# A nanobody against a Streptomyces DUF7848 protein

The starting design is a nanobody that lies across a loop and the adjoining helix of a DUF7848 domain-containing protein from Streptomyces.

Target: MTRSVMRFVPYKTAQDVTAAPTYEAVCVSGDVEDCGEESGQWLTPHPVEVWMRAHRADTGHGRFRRAFVDYAEVGRAE

Starting nanobody: QVQLVESGGGLVQAGGTLKLSCAASGSISDINFMAWYRQAPGKQRELVASIDSDGNAYYADSVKGRFTISKDNAENTLYLRMNSLKPEDTAVYYCKAFRVRSGKYYQYWGQGTQVTVSS

Backbone model:
Amino acid sequence: MTRSVMRFVPYKTAQDVTAAPTYEAVCVSGDVEDCGEESGQWLTPHPVEVWMRAHRADTGHGRFRRAFVDYAEVGRAE
Amino acid sequence: QVQLVESGGGLVQAGGTLKLSCAASGSISDINFMAWYRQAPGKQRELVASIDSDGNAYYADSVKGRFTISKDNAENTLYLRMNSLKPEDTAVYYCKAFRVRSGKYYQYWGQGTQVTVSS
Repeated sequence: MTRSVMRFVPYKTAQDVTAAPTYEAVCVSGDVEDCGEESGQWLTPHPVEVWMRAHRADTGHGRFRRAFVDYAEVGRAE
Repeated sequence: QVQLVESGGGLVQAGGTLKLSCAASGSISDINFMAWYRQAPGKQRELVASIDSDGNAYYADSVKGRFTISKDNAENTLYLRMNSLKPEDTAVYYCKAFRVRSGKYYQYWGQGTQVTVSS
């Protein structure tokens, strides 16, 4: 059995802390087309949660696509 | 219906200070969340800072330590104090309010105020 030595370029992924993550949701309820109403971007999940519950209370819509958005850097490990 | 009007923008040299105001046409004491956003030329609108009804403040990392969000419920006004301004802070700044009341919700935007930071 021949064991090969593979050369890897070692990478690491880290969150880019210079860009704060954001939270948002969009209502995707609807038969023909999505409702499309949005919470907008927030710096914590709480306003988005409050918005989703309020939107459901107002419209009866209960399905949302949530987004947590951050940035990453991929650099050489060393 | 709440109308929001921003003021206090202008031209300032790098390292300078500005204080933005967002005057509301009605009470802000029952507004769940308020925020400042900004939009620079050719860029997407971004969140700068937010404040909840309990007074907890949150900041984008790009402004943390330099900007302070606050509100005055008696004057129905939201503030953004901007210290150590940089050319990168040049943008139109917008006020946003988010209210939930009687099973309904409302999102209000101001018209914006220009901040220009010269080098």

Numbering runs sequentially along each chain, not by an antibody scheme. The nanobody's Phe33, Ala35, Leu47, Ser50, Lys96 and Phe98 gather around Trp42 in the target's loop, while CDR3 extends along the helix. All structures and changes in binding here are computed, not measured in the lab. Each variant edits the current lead, initially this design, and is compared with it.

## Around the target's Trp42 and its helix

The nanobody's Tyr58 rests on the target's Leu43 and Thr44. Its Tyr105 lies against the target's Trp51, Ala54, His55 and Asp58, hydrogen-bonding to His55. What do Tyr58Phe and Tyr105Asp do together?

Prediction: Binding is much weaker, and no reliable pose emerges. A carboxylate near the target's Asp58 may be a poor substitute for a ring, though the edits cannot be separated.

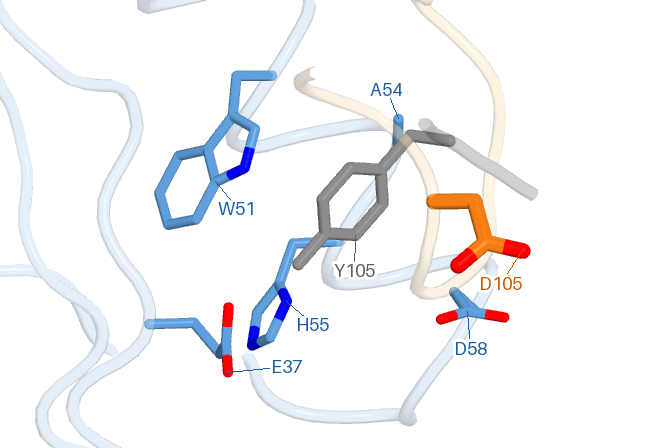
Tyr105Asp laid onto the earlier pose near the target's Trp51, His55 and Asp58, with the old side chain gray, the new one orange and target residues blue. Here and below, any dashes link polar atoms that lie close in one sampled model; the text goes by what most predictions agree on, which may be fewer bonds.

Phe33 in CDR1 contacts the target's Trp42, His46, Pro47 and Val50, while Tyr59 in CDR2 only grazes its Leu43. How does Phe33Ser with Tyr59Lys fare?

Prediction: Affinity decreases sharply, leaving the pose uncertain. Losing the ring's nonpolar surface is a plausible cause.

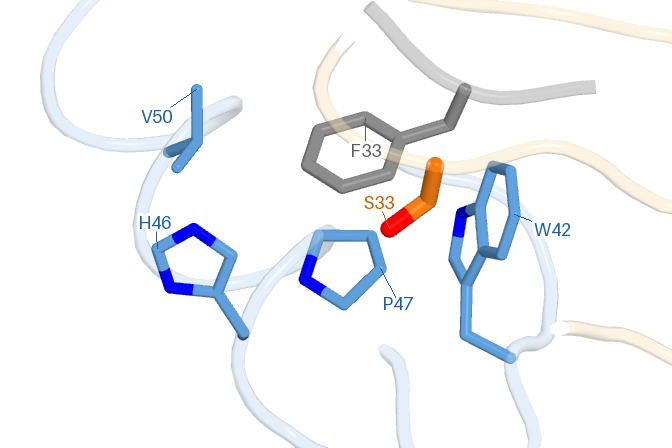
Phe33Ser beside the target's Trp42, His46, Pro47 and Val50.

In CDR3, Lys96 lies on the target's Trp42 and hydrogen-bonds to its Ser39 backbone, and Phe98 meets its Trp42, Val50 and Trp51. What follows from Lys96Leu and Phe98Leu?

Prediction: Binding weakens, with no dependable pose. Leucine offers neither a hydrogen-bonding tip nor an aromatic face, and either loss could matter.

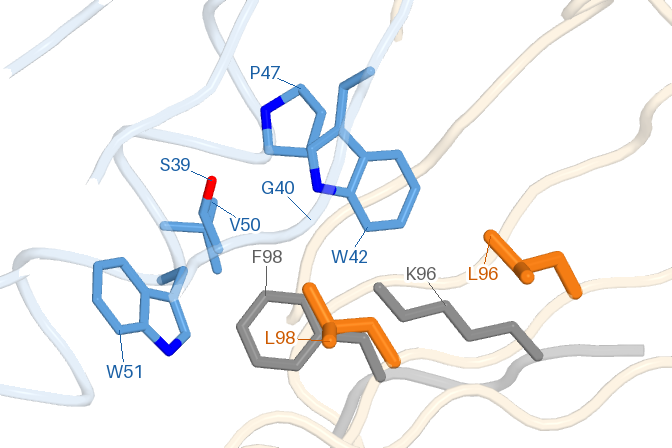
Lys96Leu and Phe98Leu near the target's Ser39, Trp42 and Trp51.

CDR3's Gly103 skims the target's Ala54, Ala57 and Asp58, and Gln107 hydrogen-bonds to the target's Glu38 backbone. What about Gly103Asp with Gln107Phe?

Prediction: Affinity increases, and this variant becomes the current lead. Phe107 settles against the target's Ser39 and Trp51, while Asp103 makes only glancing contact. The nanobody's Ala35 loses its contact with Trp42, and Lys96 its hydrogen bond. The added aromatic packing may outweigh these losses, although neither edit is tested alone.

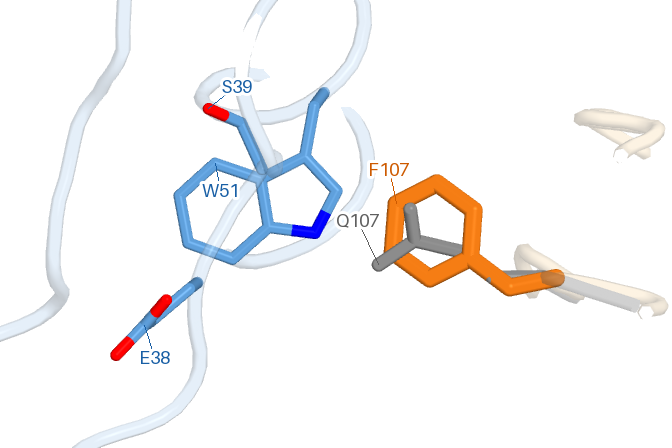
Gln107Phe beside the target's Glu38, Ser39 and Trp51.

Phe33 still spans the target's Trp42, His46, Pro47 and Val50. What does Phe33Ser do by itself?

Prediction: Binding is far weaker. Serine keeps the target's Trp42 and Pro47 but misses His46 and Val50. The nanobody's Val100 picks up Val50, but nothing new engages His46, which may explain the cost.

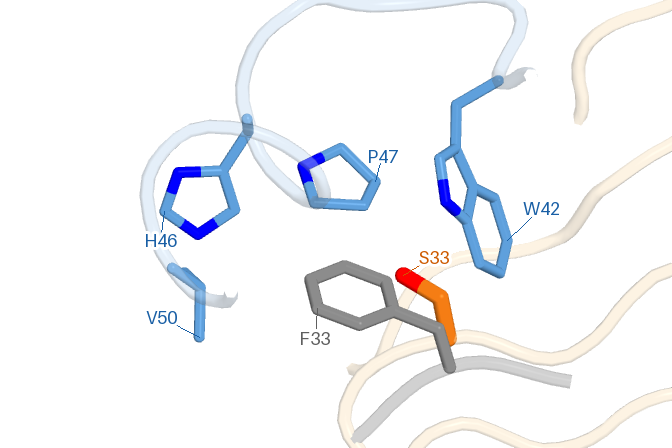
Phe33Ser with the target's Trp42, His46, Pro47 and Val50.

## CDR2 and CDR1 along the loop and helix

The nanobody's Tyr59 just brushes the target's Ala20 and Leu43. How does Tyr59Asp compare?

Prediction: Binding is stronger, and the current lead takes on Asp59. The new residue remains peripheral, so the benefit is probably indirect. The nanobody's Lys64 gains a hydrogen bond to the target's Thr18, its Asp61 trades the target's Ala20 for Tyr71, and its Ala35 returns to Trp42.

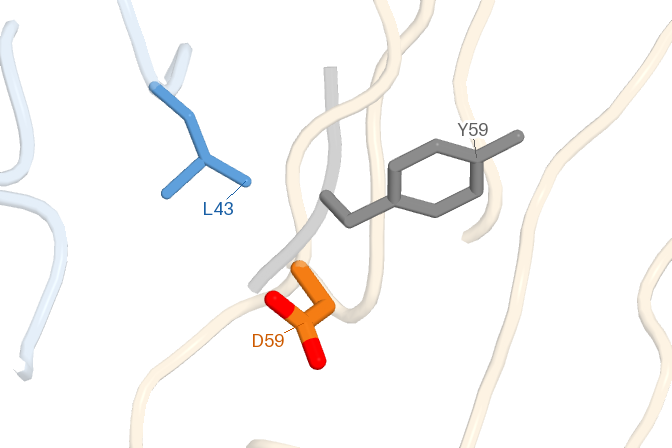
Tyr59Asp near the target's Leu43.

Next door, Tyr58 covers the target's Leu43 and Thr44. What happens with Tyr58Asp?

Prediction: Affinity decreases. The aspartate retains the target's Leu43 but not Thr44. Although the nanobody's Asp103 gains a backbone hydrogen bond to the target's Asp58, its Ala35, Leu47 and Asp61 each lose packing. A short, charged side chain probably covers this patch poorly.

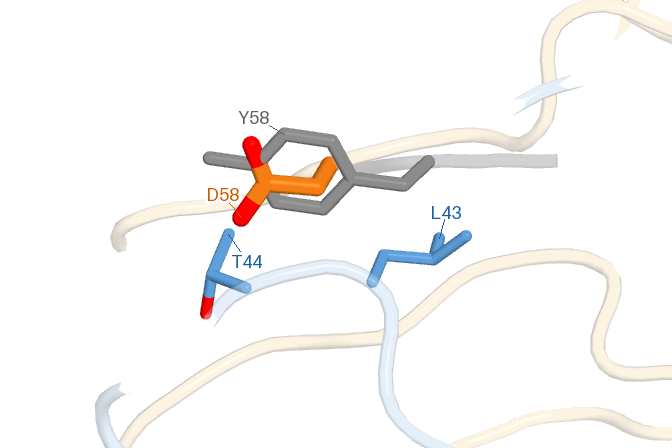
Tyr58Asp beside the target's Leu43 and Thr44.

In CDR1, Asn32 has no lasting target contact, and Phe33 touches the target's Trp42, His46, Pro47 and Val50. What is the effect of Asn32Asp plus Phe33Ser?

Prediction: Affinity rises, and both edits join the current lead. Asp32 hydrogen-bonds to the target's His46, while Ser33 keeps Trp42 and Pro47. The nanobody's Ser50 now packs and hydrogen-bonds at the target's Leu43, and its Tyr58 reaches Ala20, though CDR3 sheds some contacts. Since Phe33Ser alone hurt an earlier lead, Asp32 plausibly compensates by taking over His46.

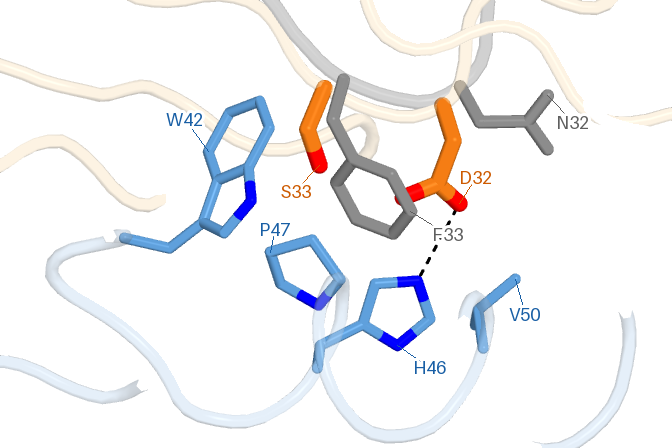
Asn32Asp and Phe33Ser near the target's Trp42, His46 and Pro47.

## CDR3 near the target's Trp51

Phe98 now touches the target's Trp42, Pro47, Val50 and Trp51. Tyr105 lies along the target's Trp51, Ala54 and His55, still hydrogen-bonded to His55. How do Phe98Leu and Tyr105Thr fare?

Prediction: Affinity drops steeply. Leu98 keeps only the target's Trp42 and Pro47, and Thr105 meets Val50, Trp51 and Ala54 but loses His55. Phe107 gains Trp42, yet the smaller side chains seem unable to cover the helix as the rings do.

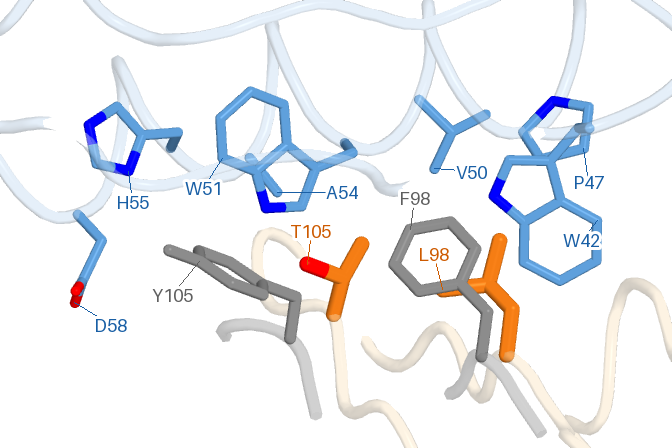
Phe98Leu and Tyr105Thr against the target's Trp42, Val50, Trp51 and His55.

The nanobody's Phe107 sits against the target's Ser39 and Trp51. What does adding a hydroxyl, Phe107Tyr, do?

Prediction: Binding becomes much weaker. Tyr107 keeps Trp51 and hydrogen-bonds to the target's Ser39 backbone, while the nanobody's Ser50 loses its bond to Leu43. The hydroxyl may shift the fit, but these contacts hardly explain so large a loss.

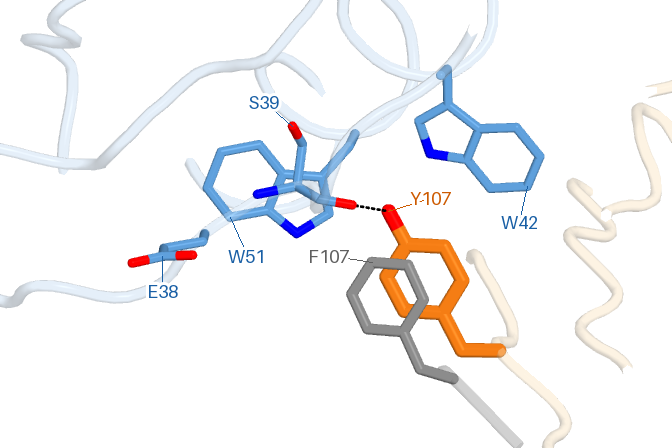
Phe107Tyr beside the target's Ser39, Trp42 and Trp51.

Starting again from Phe107 on the target's Ser39 and Trp51, what about Phe107Val?

Prediction: There is a large decrease in affinity and no trustworthy pose. Valine is nonpolar but probably too short to replace the ring against Trp51.

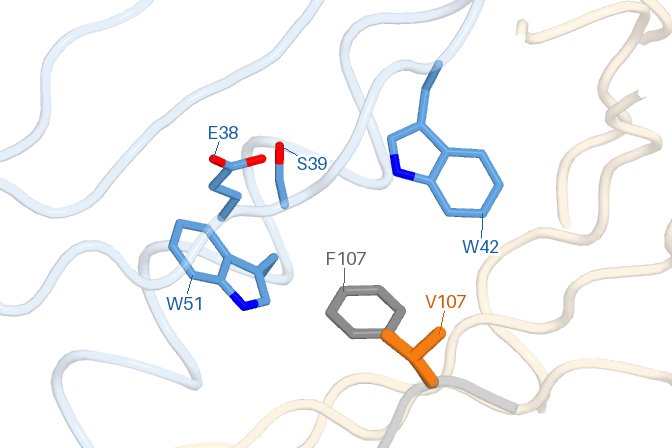
Phe107Val laid onto the earlier pose near the target's Ser39 and Trp51.

## The loop and helix from CDR1, CDR2 and CDR3

The nanobody's Ser33 touches the target's Trp42 and Pro47. How does Ser33Asn change things?

Prediction: Binding weakens greatly. Asparagine keeps both contacts, but the hydrogen bonds from the nanobody's Asp32 to His46 and Ser50 to Leu43 disappear, as does Lys64's packing on the target's Ala19. The larger polar side chain may displace its neighbors.

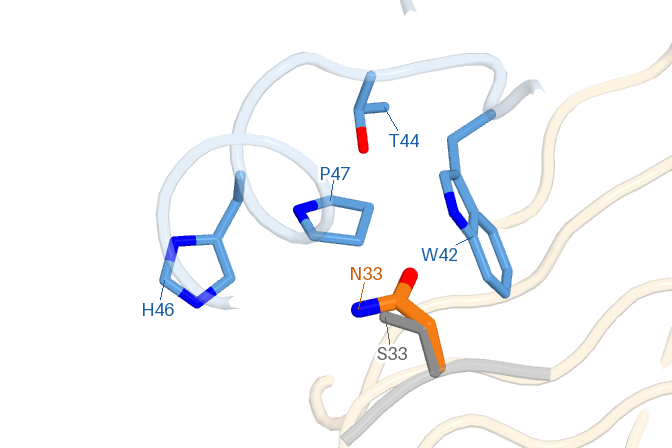
Ser33Asn among the target's Trp42, Thr44, His46 and Pro47.

Tyr105 packs along the target's Trp51, Ala54 and His55 and hydrogen-bonds to the histidine. What comes of Tyr105Lys?

Prediction: Affinity falls markedly, and no pose is well supported. Despite acidic target residues nearby, a flexible, charged chain apparently cannot stand in for the flat ring and its hydroxyl.

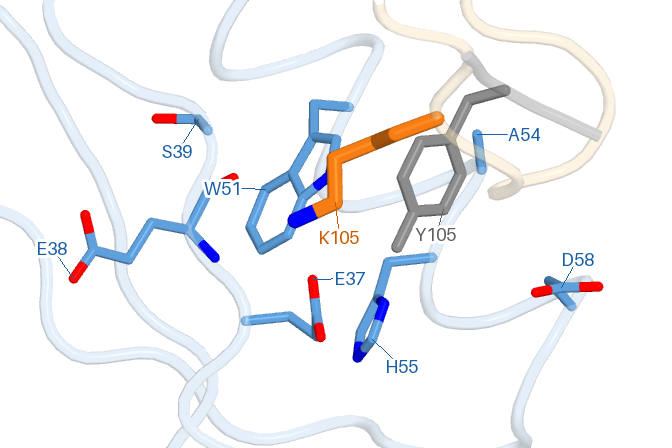
Tyr105Lys laid onto the earlier pose near the target's Glu37, Trp51, His55 and Asp58.

The nanobody's Met34 scarcely meets the target's Trp42. Its Ser50 contacts Trp42 and Leu43 and hydrogen-bonds to the Leu43 backbone. What do Met34Leu and Ser50Leu do?

Prediction: Binding is far weaker, without a convincing pose. Leu50 lacks the hydroxyl and may crowd the loop, though Leu34 could also disturb the nanobody's core.

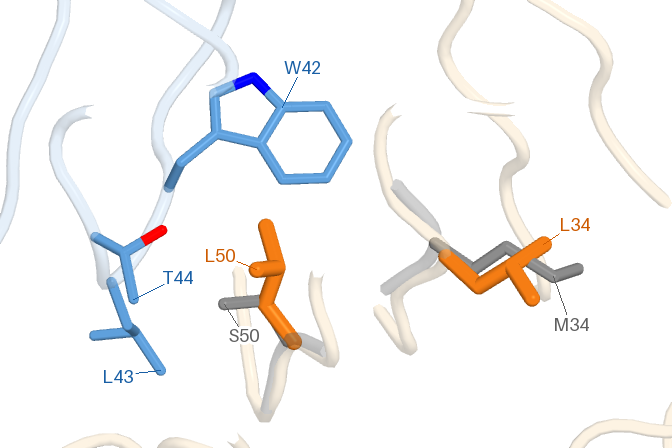
Met34Leu and Ser50Leu laid onto the earlier pose by the target's Trp42, Leu43 and Thr44.

Lys96 rests on the target's Trp42, and Phe98 bridges its Trp42, Pro47, Val50 and Trp51. How does Lys96Leu with Phe98Ala compare?

Prediction: Affinity decreases heavily, and the placement is unresolved. Alanine would probably leave a gap between the tryptophans, but the edit at 96 may contribute.

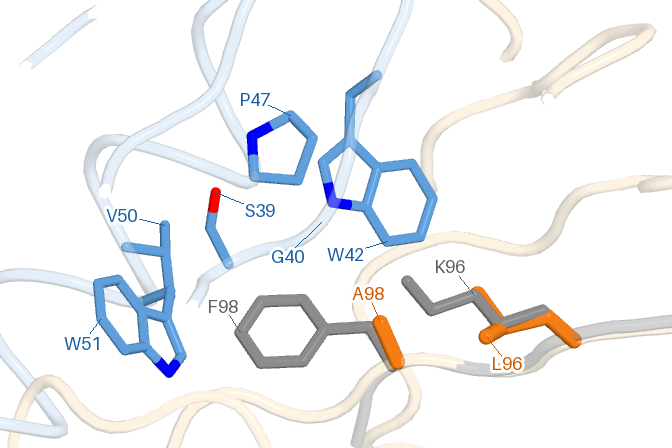
Lys96Leu and Phe98Ala laid onto the earlier pose near the target's Trp42, Val50 and Trp51.

With Lys96 on the target's Trp42 and Phe107 on its Ser39 and Trp51, what follows from Lys96Met and Phe107Gln?

Prediction: A large loss of affinity comes with no reliable pose. Restoring glutamine removes the ring from Trp51, and methionine removes a positive charge; either could be responsible.

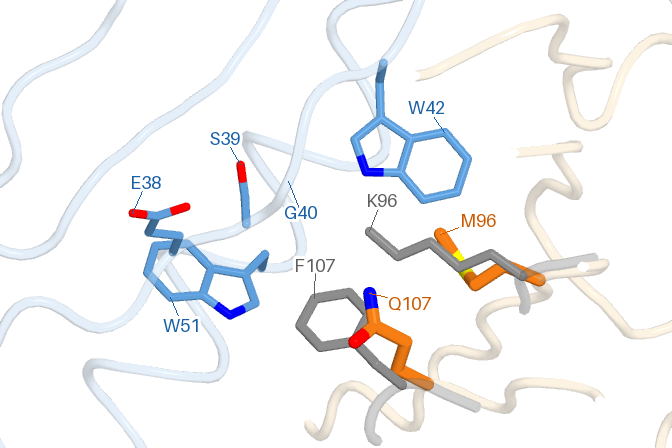
Lys96Met and Phe107Gln near the target's Ser39, Trp42 and Trp51.

The nanobody's Asp103 touches the target's Ala57, and its Tyr105 engages Trp51, Ala54 and His55. What is the effect of Asp103Leu and Tyr105Gly?

Prediction: Binding is much weaker. Leu103 keeps the target's Ala57, whereas Gly105 merely grazes Ala54, which points to the missing tyrosine as the likelier cause.

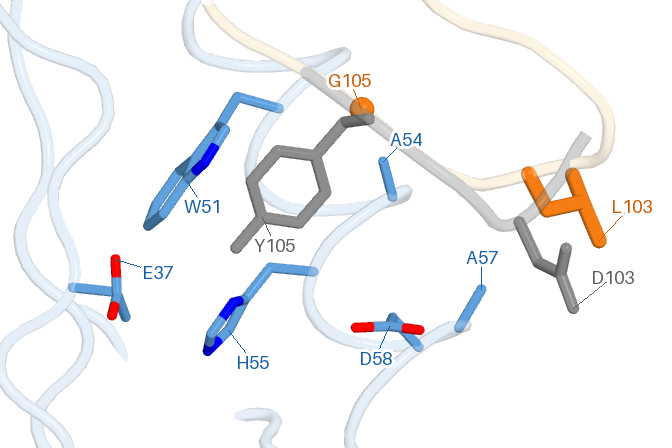
Asp103Leu and Tyr105Gly along the target's Trp51, Ala54, His55 and Ala57.

From those same contacts, Asp103 on the target's Ala57 and Tyr105 along its helix, what do Asp103Tyr and Tyr105Val do?

Prediction: Affinity declines sharply, with the pose in doubt. A ring at 103 apparently does not make up for losing the one at 105.

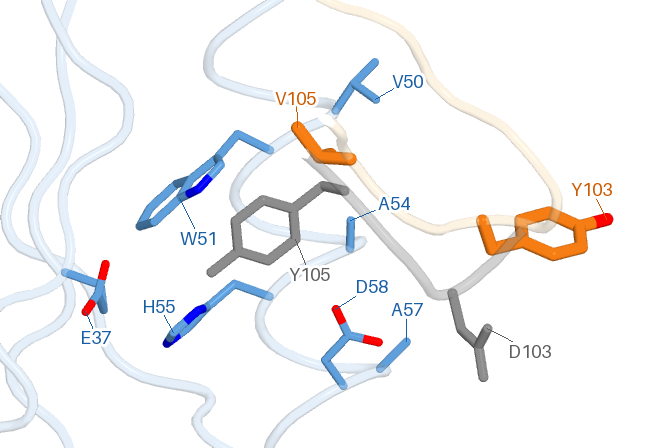
Asp103Tyr and Tyr105Val near the target's Trp51, His55, Ala57 and Asp58.

The nanobody's Tyr58 covers the target's Ala20, Leu43 and Thr44, and its Phe98 sits among Trp42, Pro47, Val50 and Trp51. How do Tyr58Trp and Phe98Tyr fare?

Prediction: Binding weakens substantially, and no credible pose is found. Both residues stay aromatic, so extra bulk at 58 or a hydroxyl in the nonpolar site at 98 may be the problem.

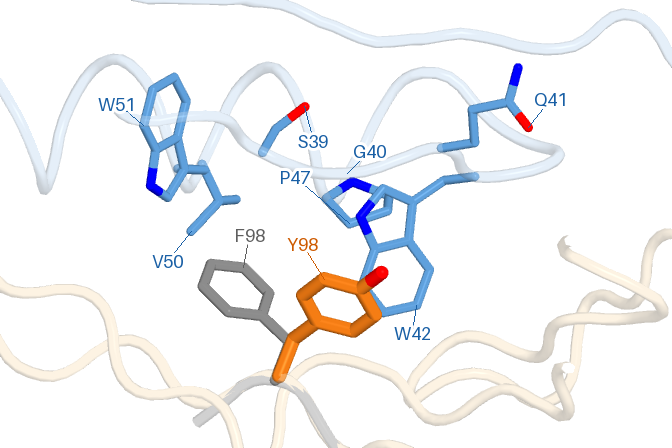
Phe98Tyr laid onto the earlier pose among the target's Trp42, Pro47, Val50 and Trp51.

## What this target wants

The best design carries Asn32Asp, Phe33Ser, Tyr59Asp, Gly103Asp and Gln107Phe. Its predicted binding is far stronger than the starting design's, with moderate confidence in the modelled interface.

Final nanobody: QVQLVESGGGLVQAGGTLKLSCAASGSISDIDSMAWYRQAPGKQRELVASIDSDGNAYDADSVKGRFTISKDNAENTLYLRMNSLKPEDTAVYYCKAFRVRSDKYYFYWGQGTQVTVSS

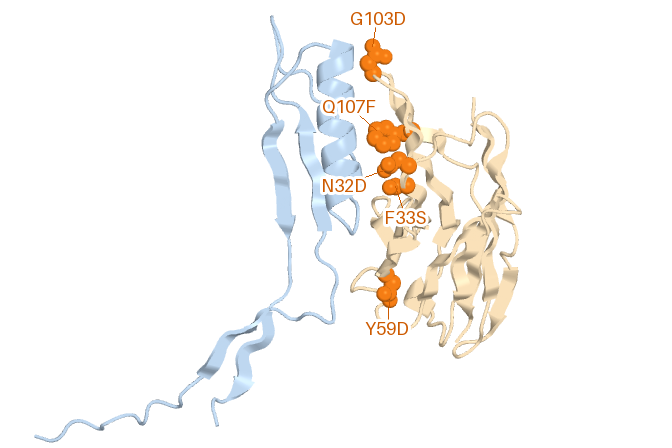
The final complex, with the target pale blue, the nanobody pale orange and side chains that differ from the start as orange spheres.

The predictions favor aromatic cover of the target's Trp42 and Trp51: nanobody Phe98 between them, Phe107 against Trp51, and Tyr105 along the helix, hydrogen-bonded to His55. They also favor keeping the nanobody's Lys96 on Trp42, its small Ser50 at the Leu43 backbone and its Tyr58 over Leu43 and Thr44, though the evidence for 50, 96 and 98 comes only from paired edits.

In CDR1, the predictions favor serine at 33 only when accompanied by Asp32, which engages the target's His46. Aspartate suits the nanobody's peripheral position 59 and is at least tolerated at 103. Nearby in the framework, Lys64 forms a salt bridge with the target's Asp16.

The predictions argue against shrinking the CDR3 rings, placing a charge at 105, or putting aspartate at the nanobody's 58. Even modest changes such as Phe107Tyr and Ser33Asn are costly, so a similar side chain or a new hydrogen bond does not ensure stronger predicted binding.